# Side-chain edits in a minibinder against a PF08786 domain protein

The target was a PF08786 domain protein from Actinomycetaceae.

Target sequence: MTFSYQAPDRWSPLPEEVFAAIAPTDSQEGTRVLGGVAGPVDATHSFAATILTVASTIPDDQDDAVVLADSARLIRDTIGGFIMLEDMAWPATPSGAYLRTGIYIEGTVPITMCQWAWVHRAQGGQRFLITATATSTTDQFPFVADDIVQIIPTIEVAL

Starting binder sequence: NDDEVWFGMTRAERRRISTASEARMLARAIELLEEQLASGDPDQDKIELLIATIAYLADWVERRN

Structure prediction before any mutation:
């Protein structure tokens, strides 16, 4: 299994100990964090934007369309107070992806989340749902949105 | 150079995509705020979140042009 991306120099890899804090050991079987990257820390924003990529196994009897629709429902069901602003077919790379965007409050801080979801077909026909989830404070989001759009198509998964 | 292609897109194309996404998010946030304000059972936390979001996105959209 390999995972790679290309990000602007001011972005850096998330450490593996961060993955341990969000690892799927207390989540669903068949889900794995592939990796992540963090954006620059601004003196006025102590929270760095992040992009986190996760792979989940897809049961053989479940359609891609159902899996993708269910992933959008899962966002709403998992994040308290989440307000979905977009759920649309992504017109670029990754091909066949859907983009979900929305907002929620973490503590007292408004957060913007953008998640790309697509189905990856591994050698041998096994399917995985891949999600690349970008999060940023809402006031920082406009300053990092172009970087996020630059990074997303560079994500490569070989499972 | 804005015409350089990066993974199938130029810088100008990426900027258009991000700008369009921000504009759609803004329009949807305004629509949802209007729904809350017309509601018989409005959720004040959602209203405050939507107002903050609209303020940041509207200011940014204007400054990009």
């Amino acid at each position: 299994m390999t995972f790679s991306y290309q990000a602007p120099d001011r972005w850096s890899p998330l450490p593996e100990e961060v993955f341990a804090a969000i690892a799927p050991t207390d989540s669903q079987e068949g889900t794995r964090v592939l990796g992540g990257v963090a954006g620059p820390v601004d003196a006025t924003h102590s929270f760095a934007a992040t992009i986190l990529t996760v792979a989940s196994t897809i049961p053989d009897d479940q359609d891609d369309a159902v899996v993708l629709a269910d992933s959008a429902r899962l966002i709403r069901d998992t994040i308290g107070g989440f307000i979905m602003l977009e759920d649309m077919a992504w017109p670029a790379t990754p091909s066949g992806a859907y983009l979900r965007t929305g907002i929620y409050i973490e503590g007292t801080v408004p957060i913007t989340m953008c998640q790309w979801a697509w189905v990856h077909r591994a050698q041998g026909g096994q399917r995985f749902l891949i999600t690349a989830t970008a999060t940023s404070t809402t006031d920082q989001f406009p300053f990092v949105a172009d970087d996020i759009v630059q990074i997303i198509p560079t994500i490569e998964v070989a499972l | 150079n804005d015409d350089e292609v990066w993974f199938g897109m130029t810088r100008a194309e990426r900027r258009r995509i991000s700008t369009a996404s921000e504009a759609r998010m803004l329009a949807r946030a305004i629509e949802l705020l209007e729904e809350q304000l017309a509601s018989g059972d409005p959720d004040q936390d959602k209203i405050e979140l939507l107002i903050a979001t609209i303020a940041y996105l509207a200011d940014w959209v204007e400054r990009r042009n």

All structures and binding outcomes described here were computed predictions, not measurements.

## Trial 1: Leu49 to Met

With Leu49 to Met, predicted binding was looser than for the reference, the best design so far and initially the starting sequence. Leu49, in the binder's second helix, lay against the target's strand residues Ile83, Ile103, Tyr104, Ile105 and Pro110. The variant could not be placed reliably, but flexible methionine may have fitted this hydrophobic patch less well than branched leucine.

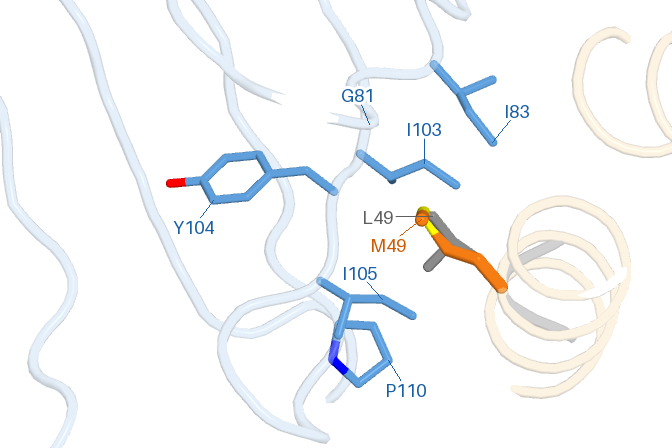
Leu49 to Met, with the old side chain in gray, the new one in orange and target residues, including Ile83, Ile103 and Pro110, in blue. These views use one predicted model apiece and draw its polar contacts as dashes; the text goes by what most predictions agree on, which may be fewer bonds.

## Trial 2: Arg28 to Lys

Judged against the reference, Arg28 to Lys conferred essentially no change in predicted binding. Both side chains reached from the binder's first helix to target Leu85, suggesting that either aliphatic stem could cover it. Arg28 was retained.

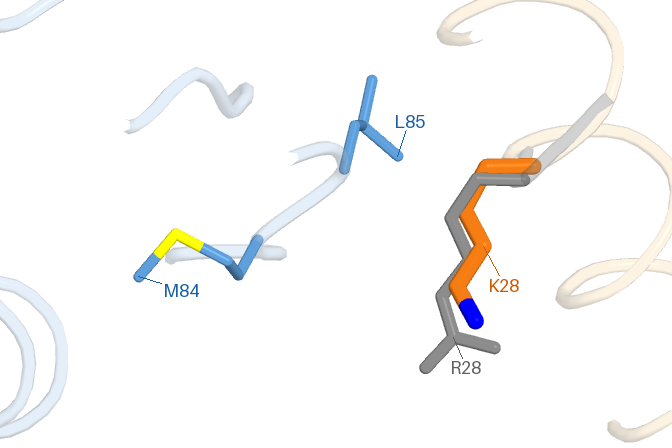
Arg28 to Lys, beside target Met84 and Leu85.

## Trial 3: Trp6 to Ser

Introducing Trp6 to Ser was expected to weaken binding. Trp6, in a binder loop, rested on target Gln6, Gln150 and Thr154. Serine offers far less packing surface, although no dependable model of this complex showed whether that caused the loss.

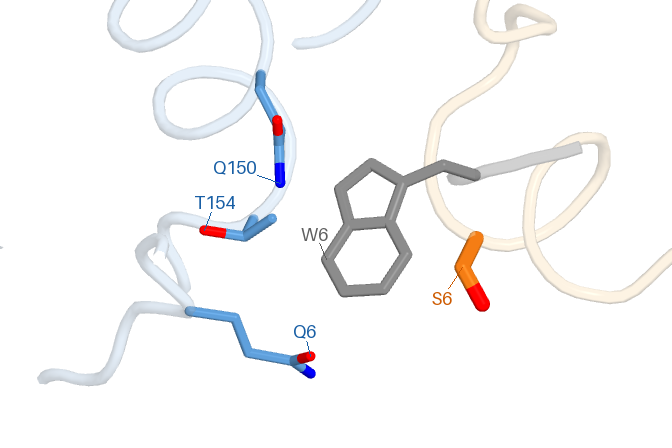
Trp6 to Ser, overlaid on the earlier pose, with target Gln6, Gln150 and Thr154.

## Trial 4: Leu50 to Val

The Leu50 to Val variant was modelled as a looser binder than the reference. Leu50, in the second helix, contacted target Ile83. The new contacts were uncertain, but valine is shorter and less favorable in helices, and either property could have mattered.

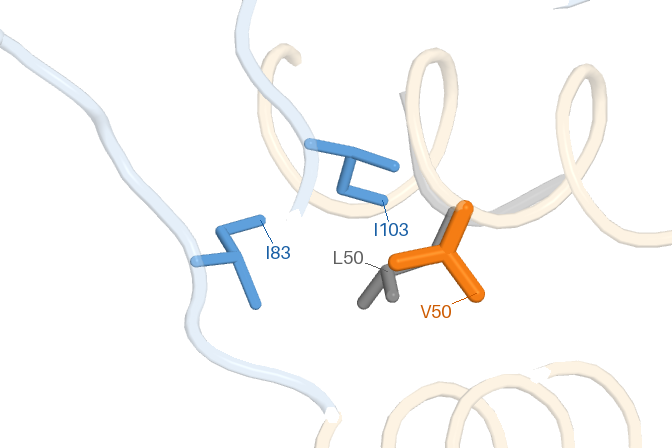
Leu50 to Val, near target Ile83 and Ile103.

## Trial 5: Tyr56 to Leu

Relative to the reference, Tyr56 to Leu left computed binding about the same. Both side chains met target Thr138 and Asp139 from the second helix, so the aromatic ring appeared dispensable. Binder Glu22 also gained contact with target Pro142, but the edit was not carried forward.

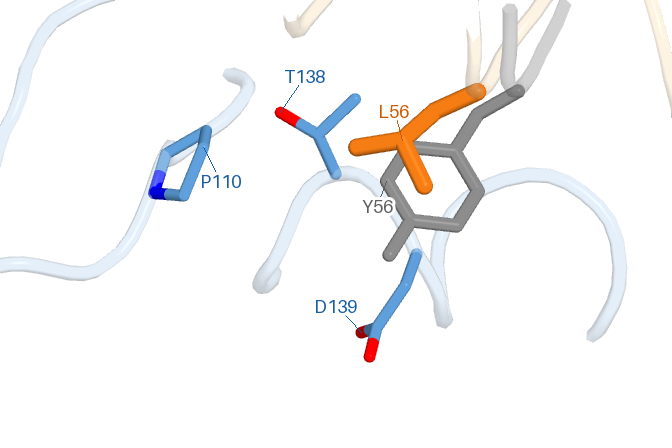
Tyr56 to Leu, with target Pro110, Thr138 and Asp139.

## Trial 6: Ala29 to Glu

Changing Ala29 to Glu was predicted to make binding weaker. Ala29, in the first helix, only grazed target Leu85. The variant's position was unresolved, but a larger, charged group would plausibly be unwelcome beside this hydrophobic strand residue.

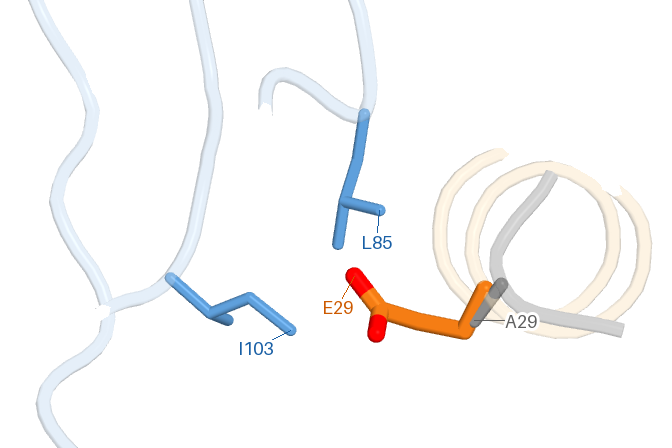
Ala29 to Glu, overlaid on the earlier pose, with target Leu85 and Ile103.

## Trial 7: Ile17 to Val

With Ile17 to Val, predicted binding was on par with the reference. Ile17, in the first helix, leaned on Trp90 in a target loop. Valine may have preserved enough hydrophobic surface, though its contacts could not be assigned. Ile17 was retained.

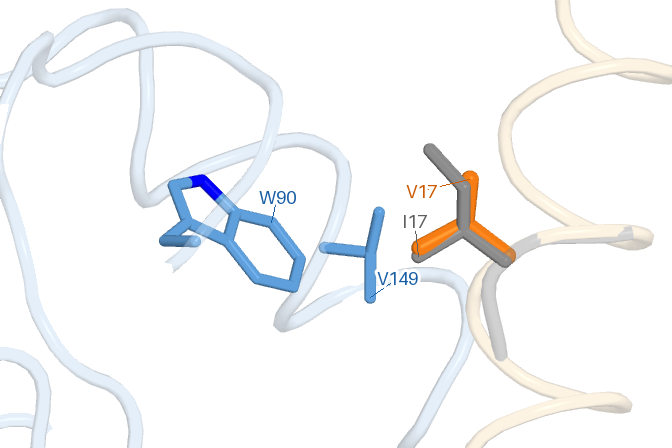
Ile17 to Val, beside target Trp90 and Val149.

## Trial 8: Arg24 to Leu

Compared with the reference, Arg24 to Leu diminished predicted binding. Arg24, in the first helix, lay along target Glu86 and formed a salt bridge with it. No reliable arrangement emerged for the variant, but leucine cannot pair with a carboxylate, which probably contributed.

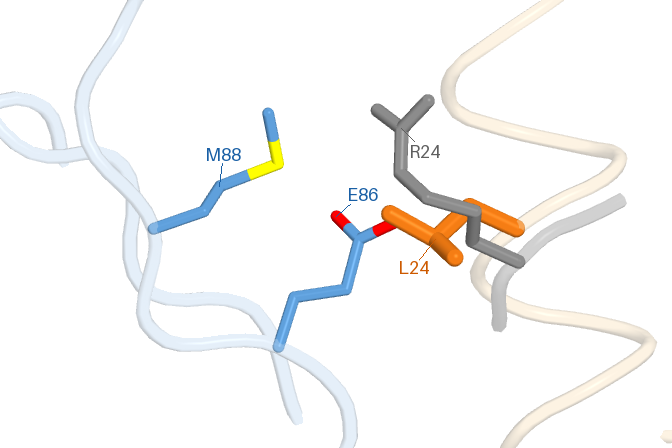
Arg24 to Leu, with target Glu86 and Met88.

## Trial 9: Leu49 to Phe

Introducing Leu49 to Phe was expected to weaken binding. The rigid ring may have been too bulky for leucine's site among target Ile83, Ile103 and Ile105, although its placement remained uncertain.

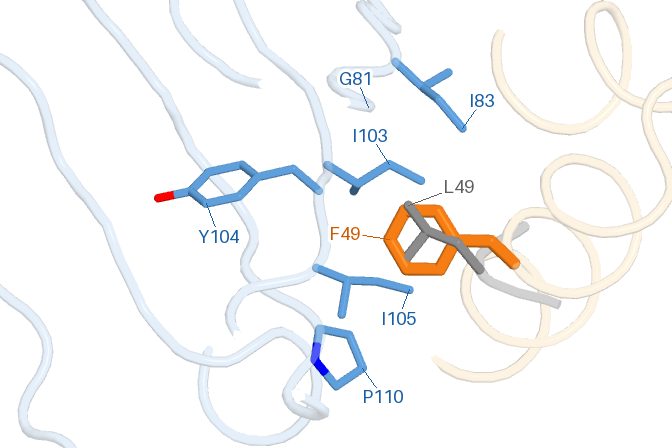
Leu49 to Phe, among target Ile83, Ile103, Tyr104, Ile105 and Pro110.

## Trial 10: Leu49 to Trp

The Leu49 to Trp variant was predicted to bind more loosely than the reference, which was still the starting design. Again, no trustworthy geometry emerged. Together with methionine and phenylalanine, this suggested that the patch around target Ile103 favored leucine's shape over hydrophobic bulk alone.

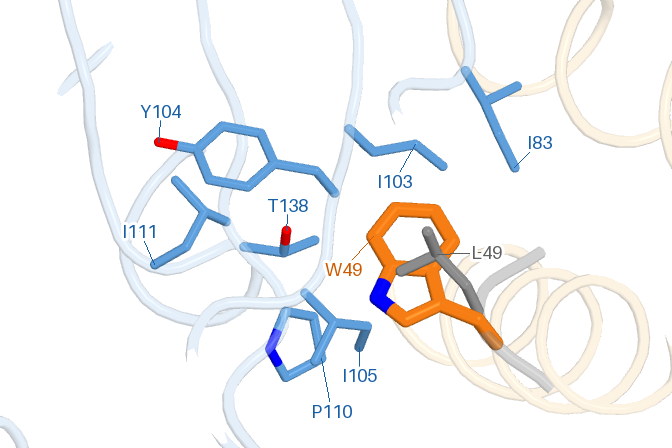
Leu49 to Trp, overlaid on the earlier pose, with target residues including Ile83, Ile103, Ile105 and Pro110.

## Trial 11: Trp60 to Ala

Judged against the reference, Trp60 to Ala improved predicted binding. Trp60, in the second helix, had touched target Pro142 and Phe143, whereas alanine touched only Pro142. The lost contact did not explain the gain, but a small, helix-favoring residue may have let the binder settle more comfortably. This variant became the reference.

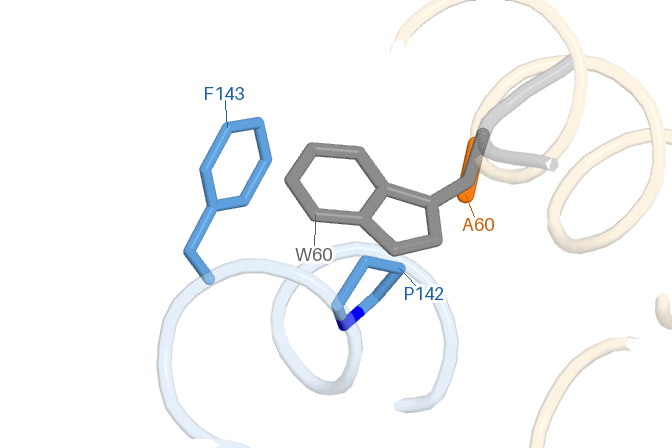
Trp60 to Ala, beside target Pro142 and Phe143.

## Trial 12: Arg24 to Leu, with Ala60 present

Adding Arg24 to Leu to the new reference was expected to make binding weaker. Here Arg24 contacted target Met88 as well as pairing with Glu86. Leucine's contacts were again undetermined, but a loss in both backgrounds supported a role for the salt bridge.

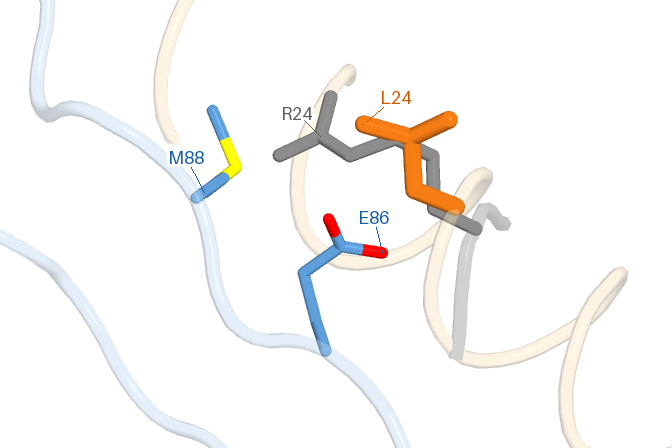
Arg24 to Leu, near target Glu86 and Met88.

## Trial 13: Ala29 to Tyr

With Ala29 to Tyr, modelled binding was far looser than for the reference. Alanine had only brushed target Leu85, and the variant had no well-defined bound position. Since glutamate had also fared poorly, there was probably little room for a larger side chain.

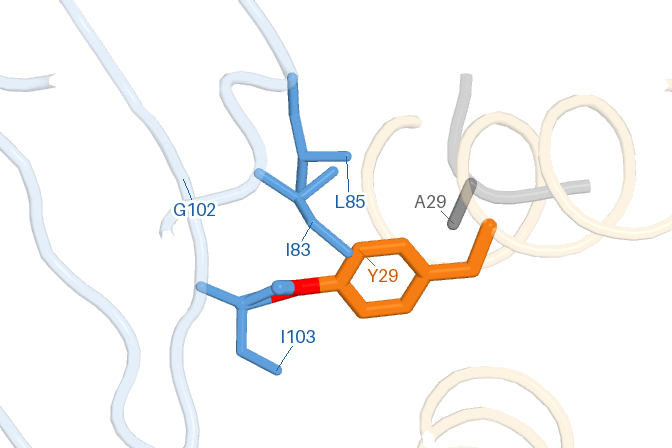
Ala29 to Tyr, with target Ile83, Leu85, Gly102 and Ile103.

## Trial 14: Tyr56 to Val

Relative to the reference, Tyr56 to Val conferred a large improvement in predicted binding. Valine kept the contacts with target Thr138 and Asp139 and added Pro142, suggesting that its compact, branched shape suited this helical surface. Leucine had been neutral here, but was tested with binder Trp60 present, so shape and background could not be separated. Val56 was carried forward.

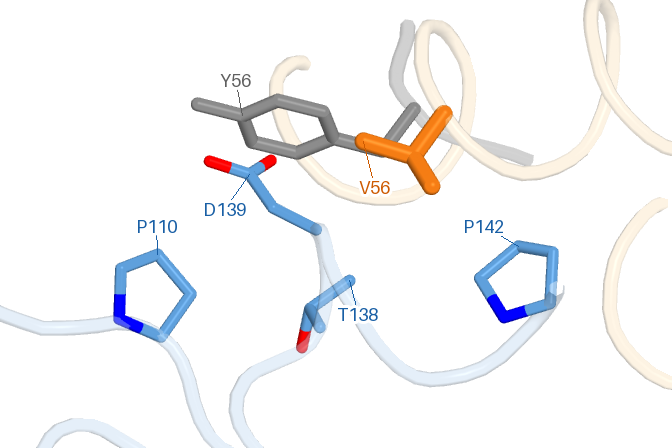
Tyr56 to Val, with target Pro110, Thr138, Asp139 and Pro142.

## Trial 15: Trp6 to Glu

Introducing Trp6 to Glu was expected to make little difference to binding. Tryptophan had covered target Gln6, Gln150 and Thr154 and hydrogen-bonded to the Gln150 backbone, whereas glutamate merely skimmed Gln150. New packing of binder Phe7 against target Gln150, and binder Ser18 against target Asp146, may have compensated. The ring thus appeared nonessential in this background, despite the earlier loss with serine. Trp6 was retained.

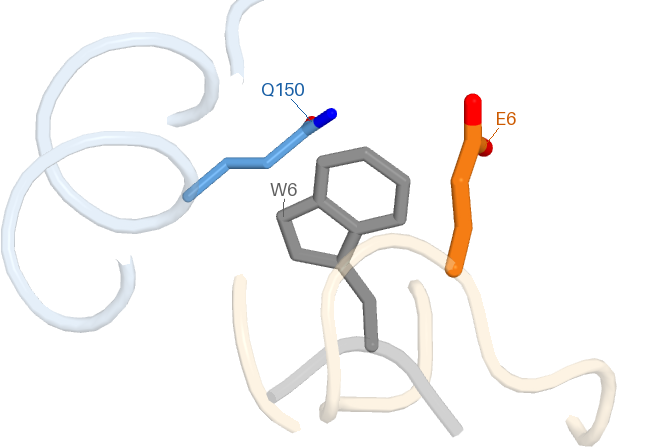
Trp6 to Glu, with the old binder overlaid on the new pose, beside target Gln150.

## Trial 16: Glu22 to Met

The Glu22 to Met variant was predicted to bind more tightly than the reference. Glu22, in the first helix, had made only marginal contact with target Phe141, Pro142 and Ala145. Methionine nestled against Phe141 and Pro142, whose nonpolar rings probably suited it better than a carboxylate. The edit was kept.

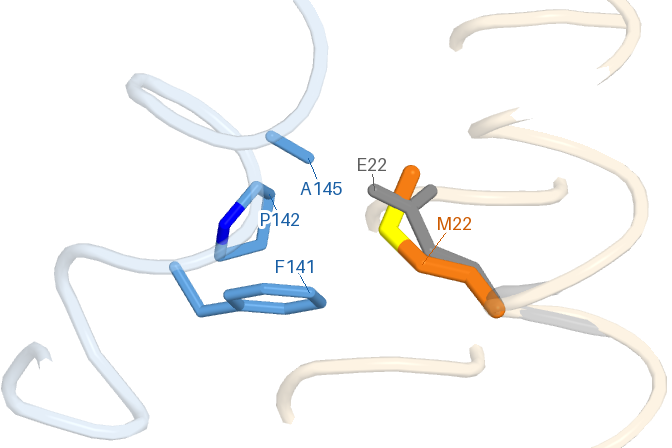
Glu22 to Met, with target Phe141, Pro142 and Ala145.

## Trp60 to Ala, Tyr56 to Val and Glu22 to Met combined

The best design carried these three edits. Its predicted binding was far better than that of the starting design, and its interface was modelled with confidence.

Final binder sequence: NDDEVWFGMTRAERRRISTASMARMLARAIELLEEQLASGDPDQDKIELLIATIAVLADAVERRN

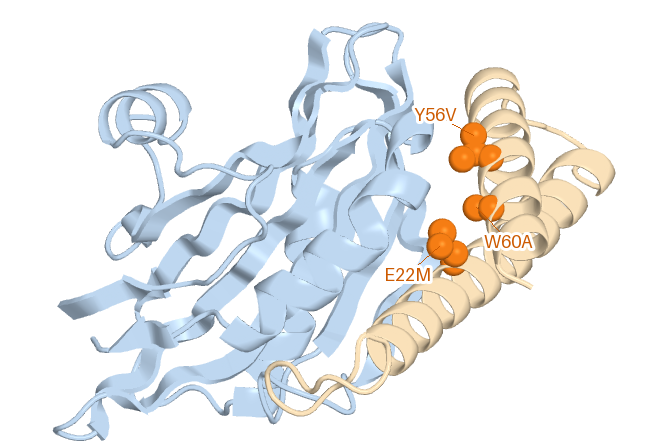
The final complex, with the target in pale blue, the binder in pale orange and the side chains that differ from the start as orange spheres.

## What the predictions favored

On the target's strands, the predictions favored closely fitted aliphatic side chains: binder Leu49 in the patch around target Ile103, Leu50 against target Ile83, and a small Ala29 beside target Leu85. They also favored binder Arg24 opposite target Glu86. On the helical surface around target Pro142, they preferred compact residues at binder positions 56 and 60 and nonpolar methionine at 22.

Other contacts appeared in both the starting and final designs but went untested, including salt bridges from binder Arg15 and Arg64 to target Asp146 and packing by binder Phe7 and Met25. Binder positions 17 and 28 tolerated conservative edits, while results at position 6 varied with the replacement or background.

The changes to avoid in the binder, by these predictions, were methionine or aromatic rings at 49, a shorter side chain at 50, a larger one at 29, serine at 6 and loss of the positive charge at 24.